# Mutating a minibinder against the molybdopterin synthase sulfur carrier subunit

The target was the molybdopterin synthase sulfur carrier subunit from Actinomycetes.

Target sequence: MGQTSVQQDGVQVTVRYFAAARAAAGAEAETVVVRPGTTVAELVERLSVRGSQLAAVLGRCSYLCDGVAVRDETAPLRTGNTIDVLPPFAGG

Starting binder sequence: SPAEEIMEEFVELLRRRLERGEIKEENAEDVVEVFSDKFRDSLRLLGILDEEEVERFKRIMREIVEEHFSR

Computed backbone of the complex, before any changes:
Amino acid sequence: MGQTSVQQDGVQVTVRYFAAARAAAGAEAETVVVRPGTTVAELVERLSVRGSQLAAVLGRCSYLCDGVAVRDETAPLRTGNTIDVLPPFAGG
Amino acid sequence: SPAEEIMEEFVELLRRRLERGEIKEENAEDVVEVFSDKFRDSLRLLGILDEEEVERFKRIMREIVEEHFSR
């Protein structure tokens, strides 16, 4: 699947998960390849499909792209972007 | 207190990101606002509805940012 658009068509981004998002994703970070024109909103939707626990956490998150608050979720991602996934930090 | 514990989590995260050079000075206020929104959400999950505490959080975050970039 990912190899059919190898390097020529894919946009490669890094997703970093914090707090409850890290637990729900099962990873601190991952590399995701998306189609050109994919937005932060679409990336989040794709990650949400993986499971209900991750989807629930993502619904409460804010996002940074390369350290910049994501306010326009319709802007396209670019290769090399790092997306930080920041949920509320709830105790116990 | 639970609010202080949550604030310490955000402080550690902010300091770590600043140390790694992941926040540019021109973006720092936006990051403070995002962290403040998540802090408010965190308090709400505990049943705490206290905007004074959120404003105190913002002040603390801004002091950390200002200290970092004044060096």

All structures and binding outcomes described here were predicted, and none was measured.

## Trial 1: K38A

Following K38A, predicted affinity for the target decreased sharply relative to the starting design. Lys38, on the binder's second helix, had lain against target Ser62 and Pro87 and hydrogen-bonded to the backbone of target Arg60. Alanine offers neither the long stem nor the terminal amine, which probably explains why no reliable bound arrangement emerged. The mutation was dropped.

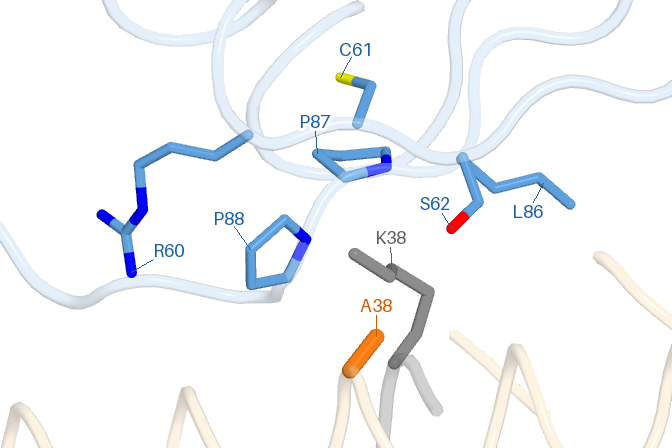
K38A, with the old side chain in gray, the new one in orange, and target Arg60, Ser62, Pro87 and their neighbours in blue. Each close-up shows one of several predicted models, with close polar atoms joined by dashes; the text follows the consensus of the predictions, so the two can differ.

## Trial 2: L46R

For the L46R variant, the computed strength of binding stayed about level with the starting design. Binder Leu46, on helix 2, had no consistent partner, whereas arginine reached the backbone of target Ala90 and made a hydrogen bond. Such a bond competes with water and may have brought little net gain. The starting design remained the best design so far.

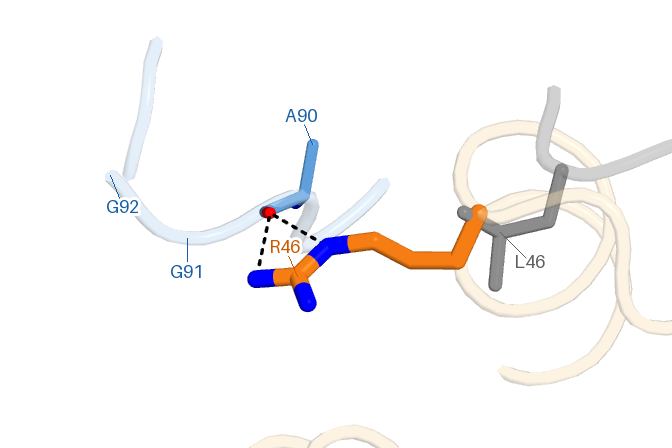
L46R beside target Ala90, Gly91 and Gly92.

## Trial 3: K38F

K38F rendered the binder far less potent in the prediction than the starting design. No dependable complex was modelled, so the ring's own contacts were unknown. Phenylalanine has ample nonpolar surface, but it is rigid and cannot donate lysine's hydrogen bond to the target Arg60 backbone. Bulk alone seemed insufficient beside target Ser62 and Pro87, and the lysine stayed.

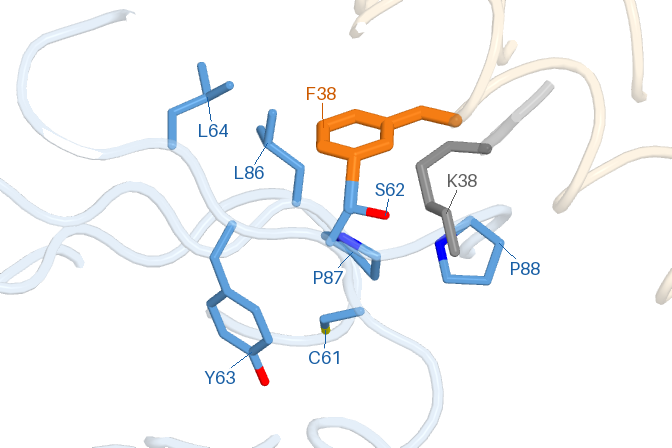
K38F among target Ser62, Tyr63, Leu64, Leu86 and Pro87.

## Trial 4: F10D

Per the model, F10D probably lowered affinity a great deal from the starting level. Phe10, on the binder's first helix, had rested against Phe89 in the target's C-terminal tail. Aspartate replaced that aromatic pairing with a small charged group, presumably costly to bury beside a ring. The binder's position became uncertain, and the mutation was discarded.

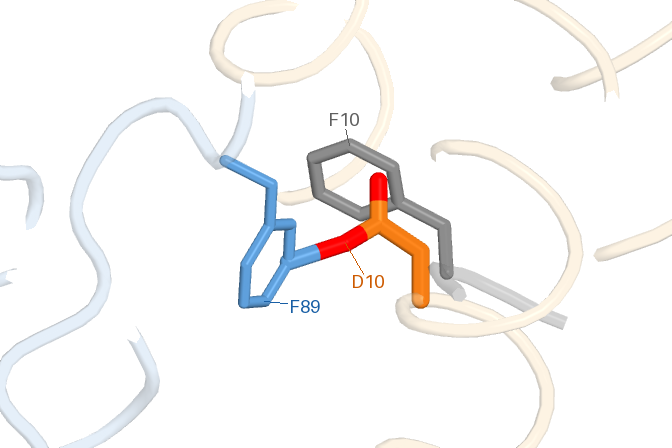
F10D next to target Phe89.

## Trial 5: R17A/D30E/D41R/R44E

When the binder took on R17A/D30E/D41R/R44E, its expected engagement with the target was severely impaired compared with the starting design. Binder Arg17 had formed a salt bridge with target Asp84, and binder Asp30 another with target Arg71. Binder Asp41 had leaned on target Pro88, while Arg44, further along helix 2, had no regular partner. The variant could not be placed reliably, so no single mutation could be blamed, and the set was rejected.

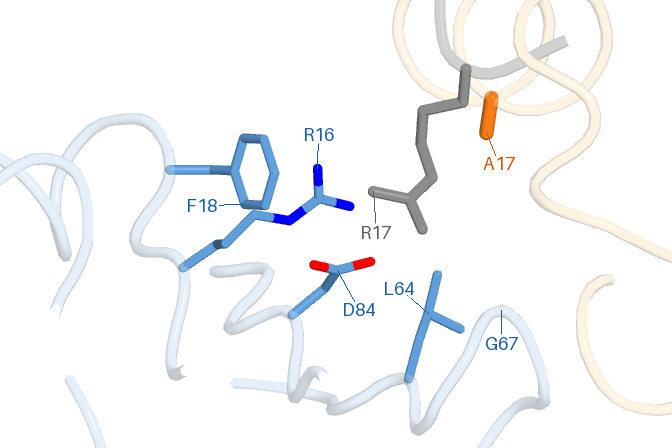
R17A with target Arg16, Phe18, Leu64, Gly67 and Asp84.

## Trial 6: R44E

Predicted affinity after R44E alone was improved over the starting design. Neither arginine nor glutamate at this helix 2 position made lasting contact with the target, and elsewhere binder Leu45 lost its packing against target Ala90, so the contacts did not explain the gain. The result did suggest that the previous trial's loss involved its other mutations. The R44E variant became the best design so far.

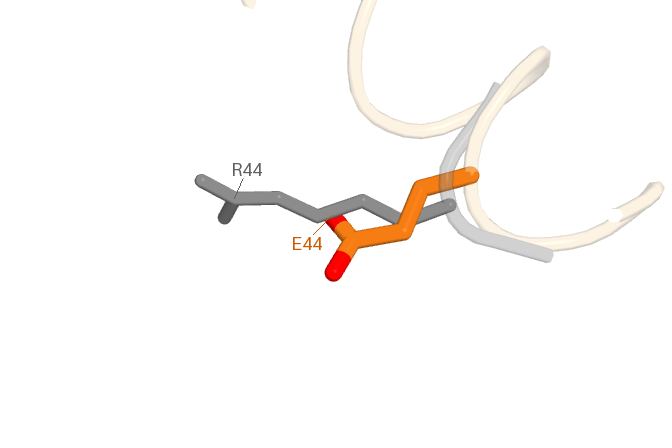
R44E, with no target residue near enough to be drawn.

## Trial 7: E22D

Following E22D, modelled affinity decreased, with the R44E design as reference. Binder Glu22, in the loop between helices 1 and 2, had formed a salt bridge with target Arg16, and aspartate kept it. Being a methylene shorter, aspartate may have made the pair with poorer geometry, although the contacts themselves showed no difference. Glutamate was retained.

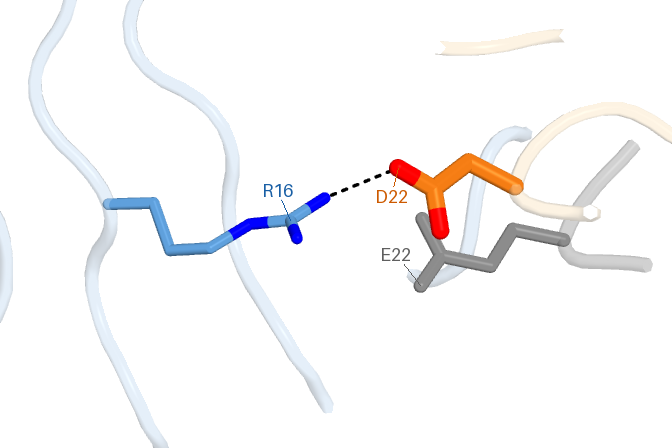
E22D beside target Arg16.

## Trial 8: R16E/R20K/E44R/L46R

For the R16E/R20K/E44R/L46R variant, the predicted strength of binding grew beyond that of the R44E design. On helix 1, binder Arg20 had sat near the like charge of target Arg16, whereas Lys20 made no persistent contact, possibly easing repulsion. Binder Arg46 again hydrogen-bonded to the target Ala90 backbone. Binder positions 16 and 44 had no stable partner before or after.

Along the tail, binder Ile6 shifted from target Phe89 to Ala90, and binder Glu9 gained a hydrogen bond to the target Gly91 backbone. Credit belonged to the combination, particularly as L46R alone had been neutral and E44R reversed an earlier gain. The whole set was carried forward as the best design so far.

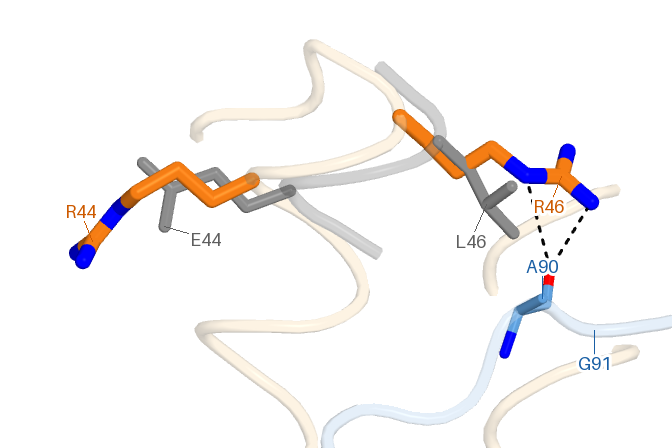
L46R and E44R, with target Ala90 and Gly91.

## Trial 9: E5P/R17L/K38V/R46A

E5P/R17L/K38V/R46A left the binder with much lower computed potency than the best design so far. Binder Val38 only grazed the target around Ser62 and Pro87 and lacked lysine's bond to the Arg60 backbone, while binder Ala46 gave up the bond to target Ala90. Binder Leu17 removed a positive charge near target Arg16 but made only glancing contacts.

Proline, which can distort a helix, ended binder Glu5's light touch on target Gly91 and Gly92. Binder Ile6 and Glu9 also lost their new contacts with target Ala90 and Gly91. A looser hold on the tail plausibly contributed, and none of these mutations was kept.

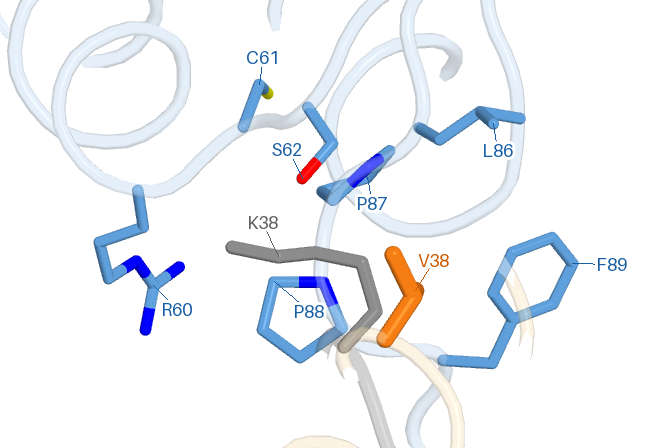
K38V with target Arg60, Ser62 and the stretch from Leu86 to Phe89.

## Trial 10: V34H

According to the model, V34H probably cut affinity steeply relative to the best design so far. Binder Val34, on helix 2, had lightly touched target Ser62, Ala69 and Leu86. Histidine is larger and more polar, and may have fitted poorly on this mostly nonpolar patch. It gave no convincing bound structure, and valine stayed.

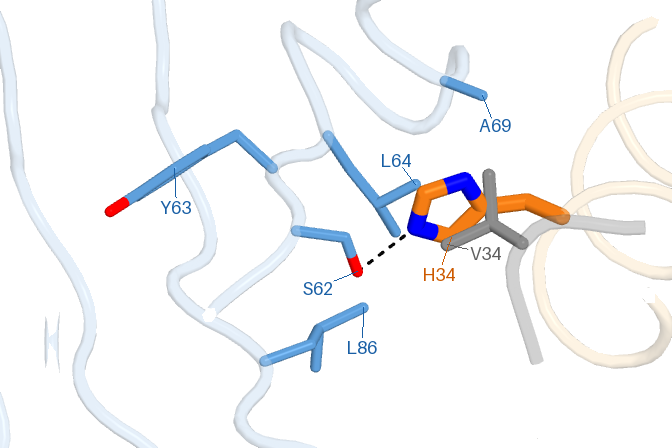
V34H among target Ser62, Tyr63, Leu64, Ala69 and Leu86.

## Trial 11: E9S

With E9S, the binder's engagement was predicted to fall far below that of the best design so far. Binder Glu9, on helix 1, had lain along target Phe89 and hydrogen-bonded to the backbone of Gly91 and Gly92. Serine can also form hydrogen bonds but was probably too short to reach the end of the tail. The modelled complex became unreliable, and the mutation was set aside.

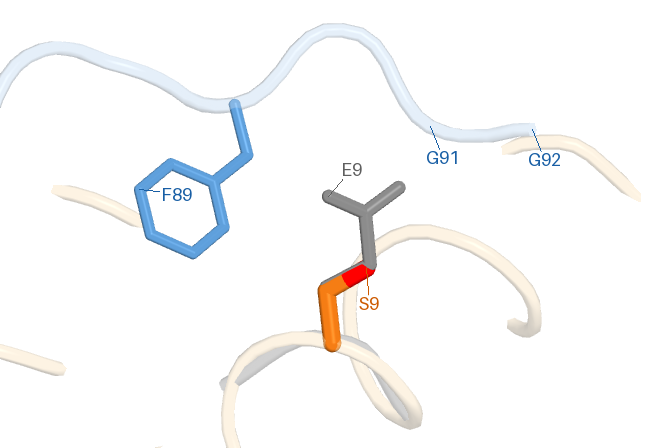
E9S laid onto the earlier design's pose, with target Phe89, Gly91 and Gly92.

## Trial 12: E9S/N27R/K38F/S42M

Computed affinity after E9S/N27R/K38F/S42M was greatly reduced against the best design so far, and no clear binding mode remained. Binder Asn27 had brushed target Gly67 and Val68, while binder Ser42 had nestled against target Pro88 and Phe89, bonding to the latter's backbone. E9S and K38F had each been very damaging alone, so little could be inferred about the other mutations. The set was dropped.

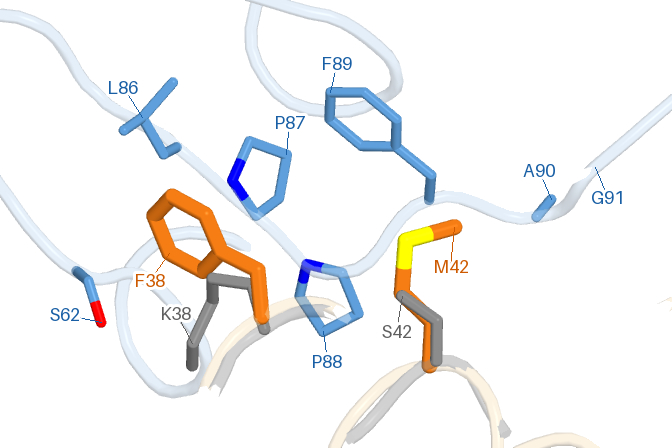
K38F and S42M laid onto the earlier design's pose, with target Ser62 and Leu86 through Gly91.

## Trial 13: E9D/L13D/L45F/R46E

Following E9D/L13D/L45F/R46E, predicted affinity decreased drastically from the best design so far. Binder Leu13 had packed against target Phe18 and binder Leu45 against target Pro88, while the binder's Glu9 and Arg46 held the tail's backbone. A charge beside the phenyl ring, a shorter acid, a bulkier side chain or a lost hydrogen-bond donor could each have hurt. With no trustworthy complex to inspect, these effects could not be separated, and the variant was rejected.

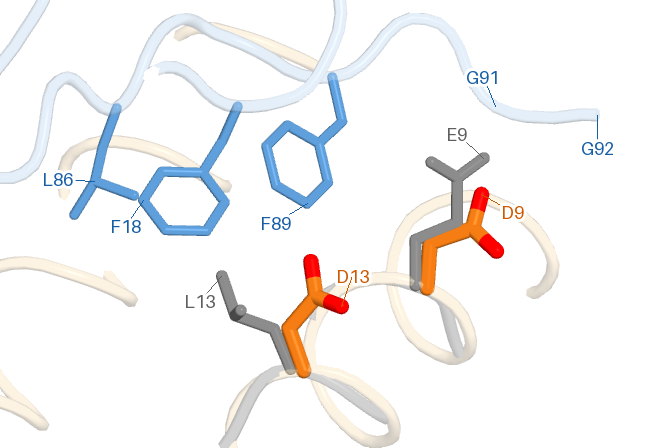
L13D and E9D laid onto the earlier design's pose, with target Phe18, Leu86, Phe89, Gly91 and Gly92.

## Trial 14: E33P

For the E33P variant, the modelled strength of binding shrank to far below the best design so far. Binder Glu33 had only skimmed target Arg71, which hardly accounted for the loss of a well-defined complex. More likely, proline disturbed helix 2, since it lacks the amide hydrogen needed for helical bonding, and so displaced the neighbouring interface residues. It was not kept.

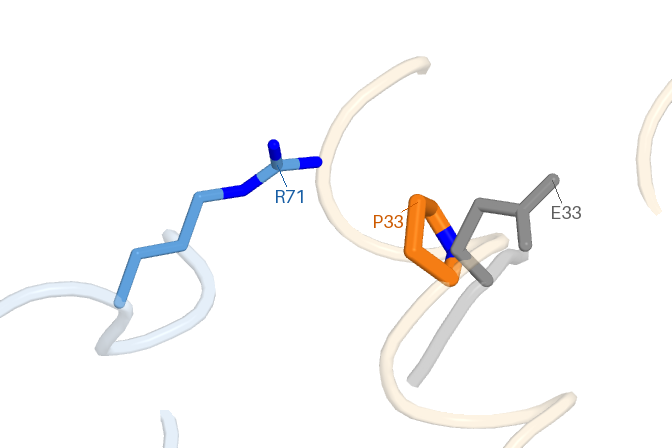
E33P near target Arg71.

## Trial 15: R17N

R17N rendered the binder much less potent, as predicted against the best design so far, and left its placement unresolved. In that design, binder Arg17 on helix 1 sat close to the like charge of target Arg16, which did not explain why removing it hurt. It had paired with target Asp84 in the starting design, so its reach and charge may still have mattered. Arginine was retained.

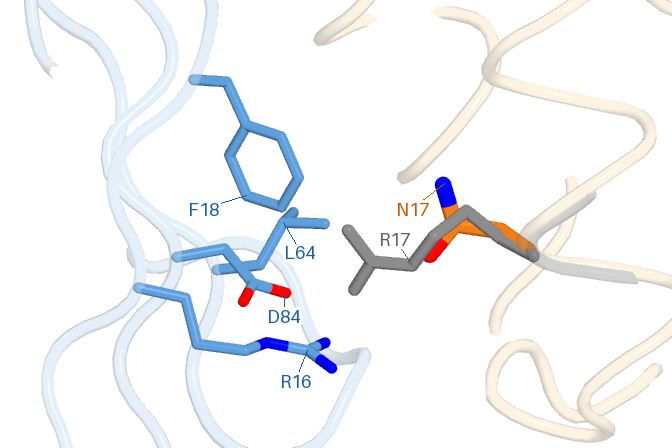
R17N laid onto the earlier design's pose, with target Arg16, Phe18, Leu64 and Asp84.

## Trial 16: L45K

Per the model, L45K probably lowered affinity severely compared with the best design so far. Binder Leu45, on helix 2, had covered the nonpolar ring of target Pro88, whereas the lysine variant found no settled position. A flexible, charged side chain presumably made a poorer cover, and might also have been repelled by target Arg60. Leucine stayed.

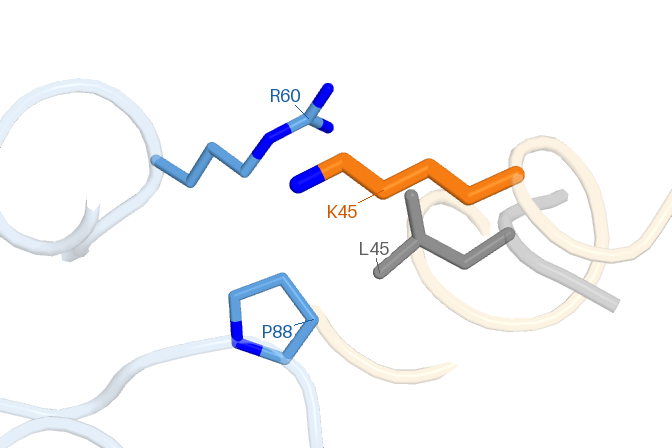
L45K laid onto the earlier design's pose, with target Arg60 and Pro88.

## Trial 17: S42A

Once the binder took on S42A, its expected engagement was heavily impaired relative to the best design so far. Binder Ser42, on helix 2, had fitted against target Pro88 and Phe89 and hydrogen-bonded to the Phe89 backbone. Alanine removes only the hydroxyl and suits a helix well, yet no credible complex resulted, suggesting that this bond was an important anchor. The mutation was discarded.

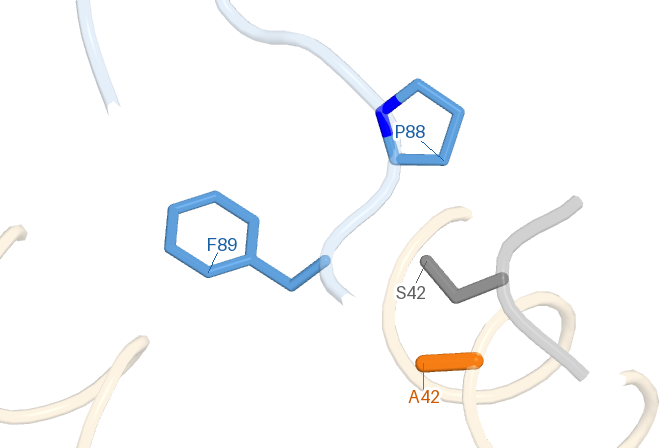
S42A against target Pro88 and Phe89.

## Trial 18: D30G

Predicted affinity after D30G was greatly improved over the best design so far. Binder Asp30, early in helix 2, had formed a salt bridge with target Arg71, whereas glycine made only faint contact with target Ala69 and Arg71. However, binder Asn27 now packed against target Val68, and binder Val31 against target Leu64.

Removing the side chain may have let this end of the helix settle closer, with the added packing outweighing both the lost salt bridge and glycine's usual cost to helix stability. This variant became the best design so far.

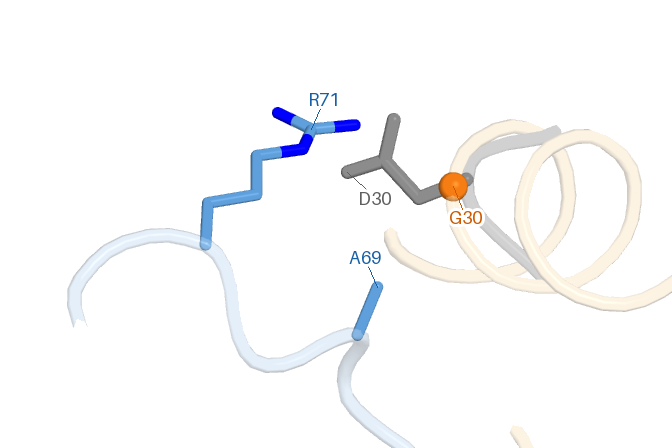
D30G beside target Ala69 and Arg71.

## Trial 19: K38M

Following K38M, computed affinity decreased sharply, with the D30G design as reference, and the binder could no longer be positioned with confidence. Methionine resembles lysine's flexible stem and could in principle lie against target Ser62 and Pro87, but it cannot donate a hydrogen bond to the target Arg60 backbone. Together with the other replacements of binder Lys38, this pointed to the charged amine as the essential feature. Lysine was kept.

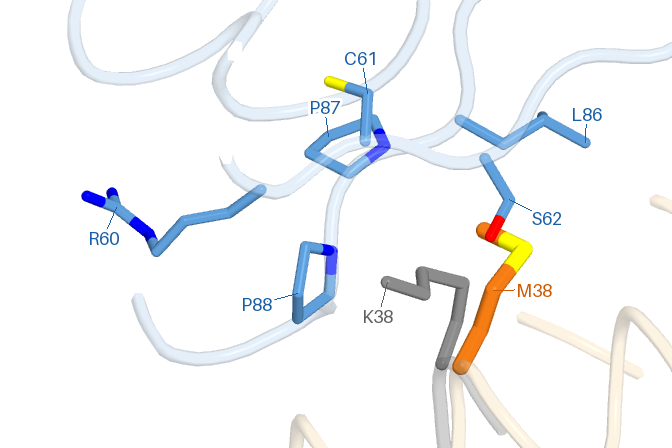
K38M with target Arg60, Cys61, Ser62, Leu86, Pro87 and Pro88.

## The final design: R16E/R20K/D30G/L46R

The best design overall came from trial 18 and differed from the start by R16E/R20K/D30G/L46R, position 44 having returned to arginine. It was predicted to bind far better than the starting design, with a confidently modelled interface.

Final binder sequence: SPAEEIMEEFVELLRERLEKGEIKEENAEGVVEVFSDKFRDSLRLRGILDEEEVERFKRIMREIVEEHFSR

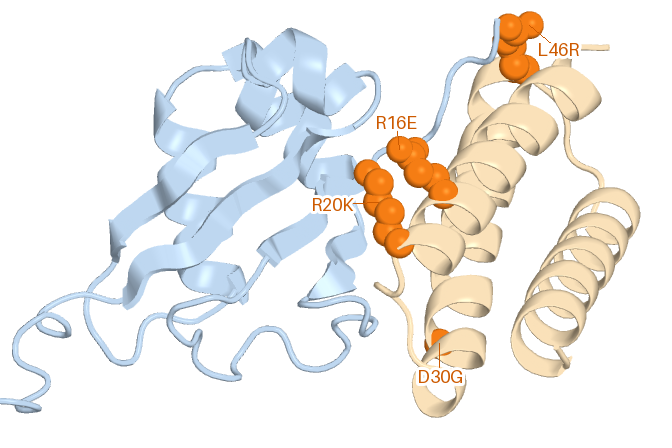
The whole final complex, with the target in pale blue, the binder in pale orange and the side chains that differ from the start as orange spheres.

## What this target wants from a binder

The predictions favored a binder that held the target's C-terminal tail through both packing and backbone hydrogen bonds. Single mutations supported an aromatic ring at binder position 10 against target Phe89, a nonpolar side chain at 45 over target Pro88, a small hydroxyl at 42 for the target Phe89 backbone, and a long acid at 9 for target Gly91 and Gly92. Lysine at binder position 38, reaching the target Arg60 backbone, was preferred to every replacement tried. Binder Arg46 added a bond to target Ala90 but accompanied a gain only in combination.

Beside the tail, the favored design laid its nonpolar Leu13, Val31, Val34 and Phe35 over target Phe18, Leu64, Ala69 and Leu86, and glycine at binder position 30 did better than a salt-bridging aspartate. Near target Arg16 and Asp84, the predictions preferred the binder's long, charged Glu22 and Arg17 to shorter substitutes.

They disfavored charged or bulky polar groups on the nonpolar contacts, proline within helix 2, and shortening or removing the groups at binder positions 9, 38 and 42 that hydrogen-bonded to the target's backbone.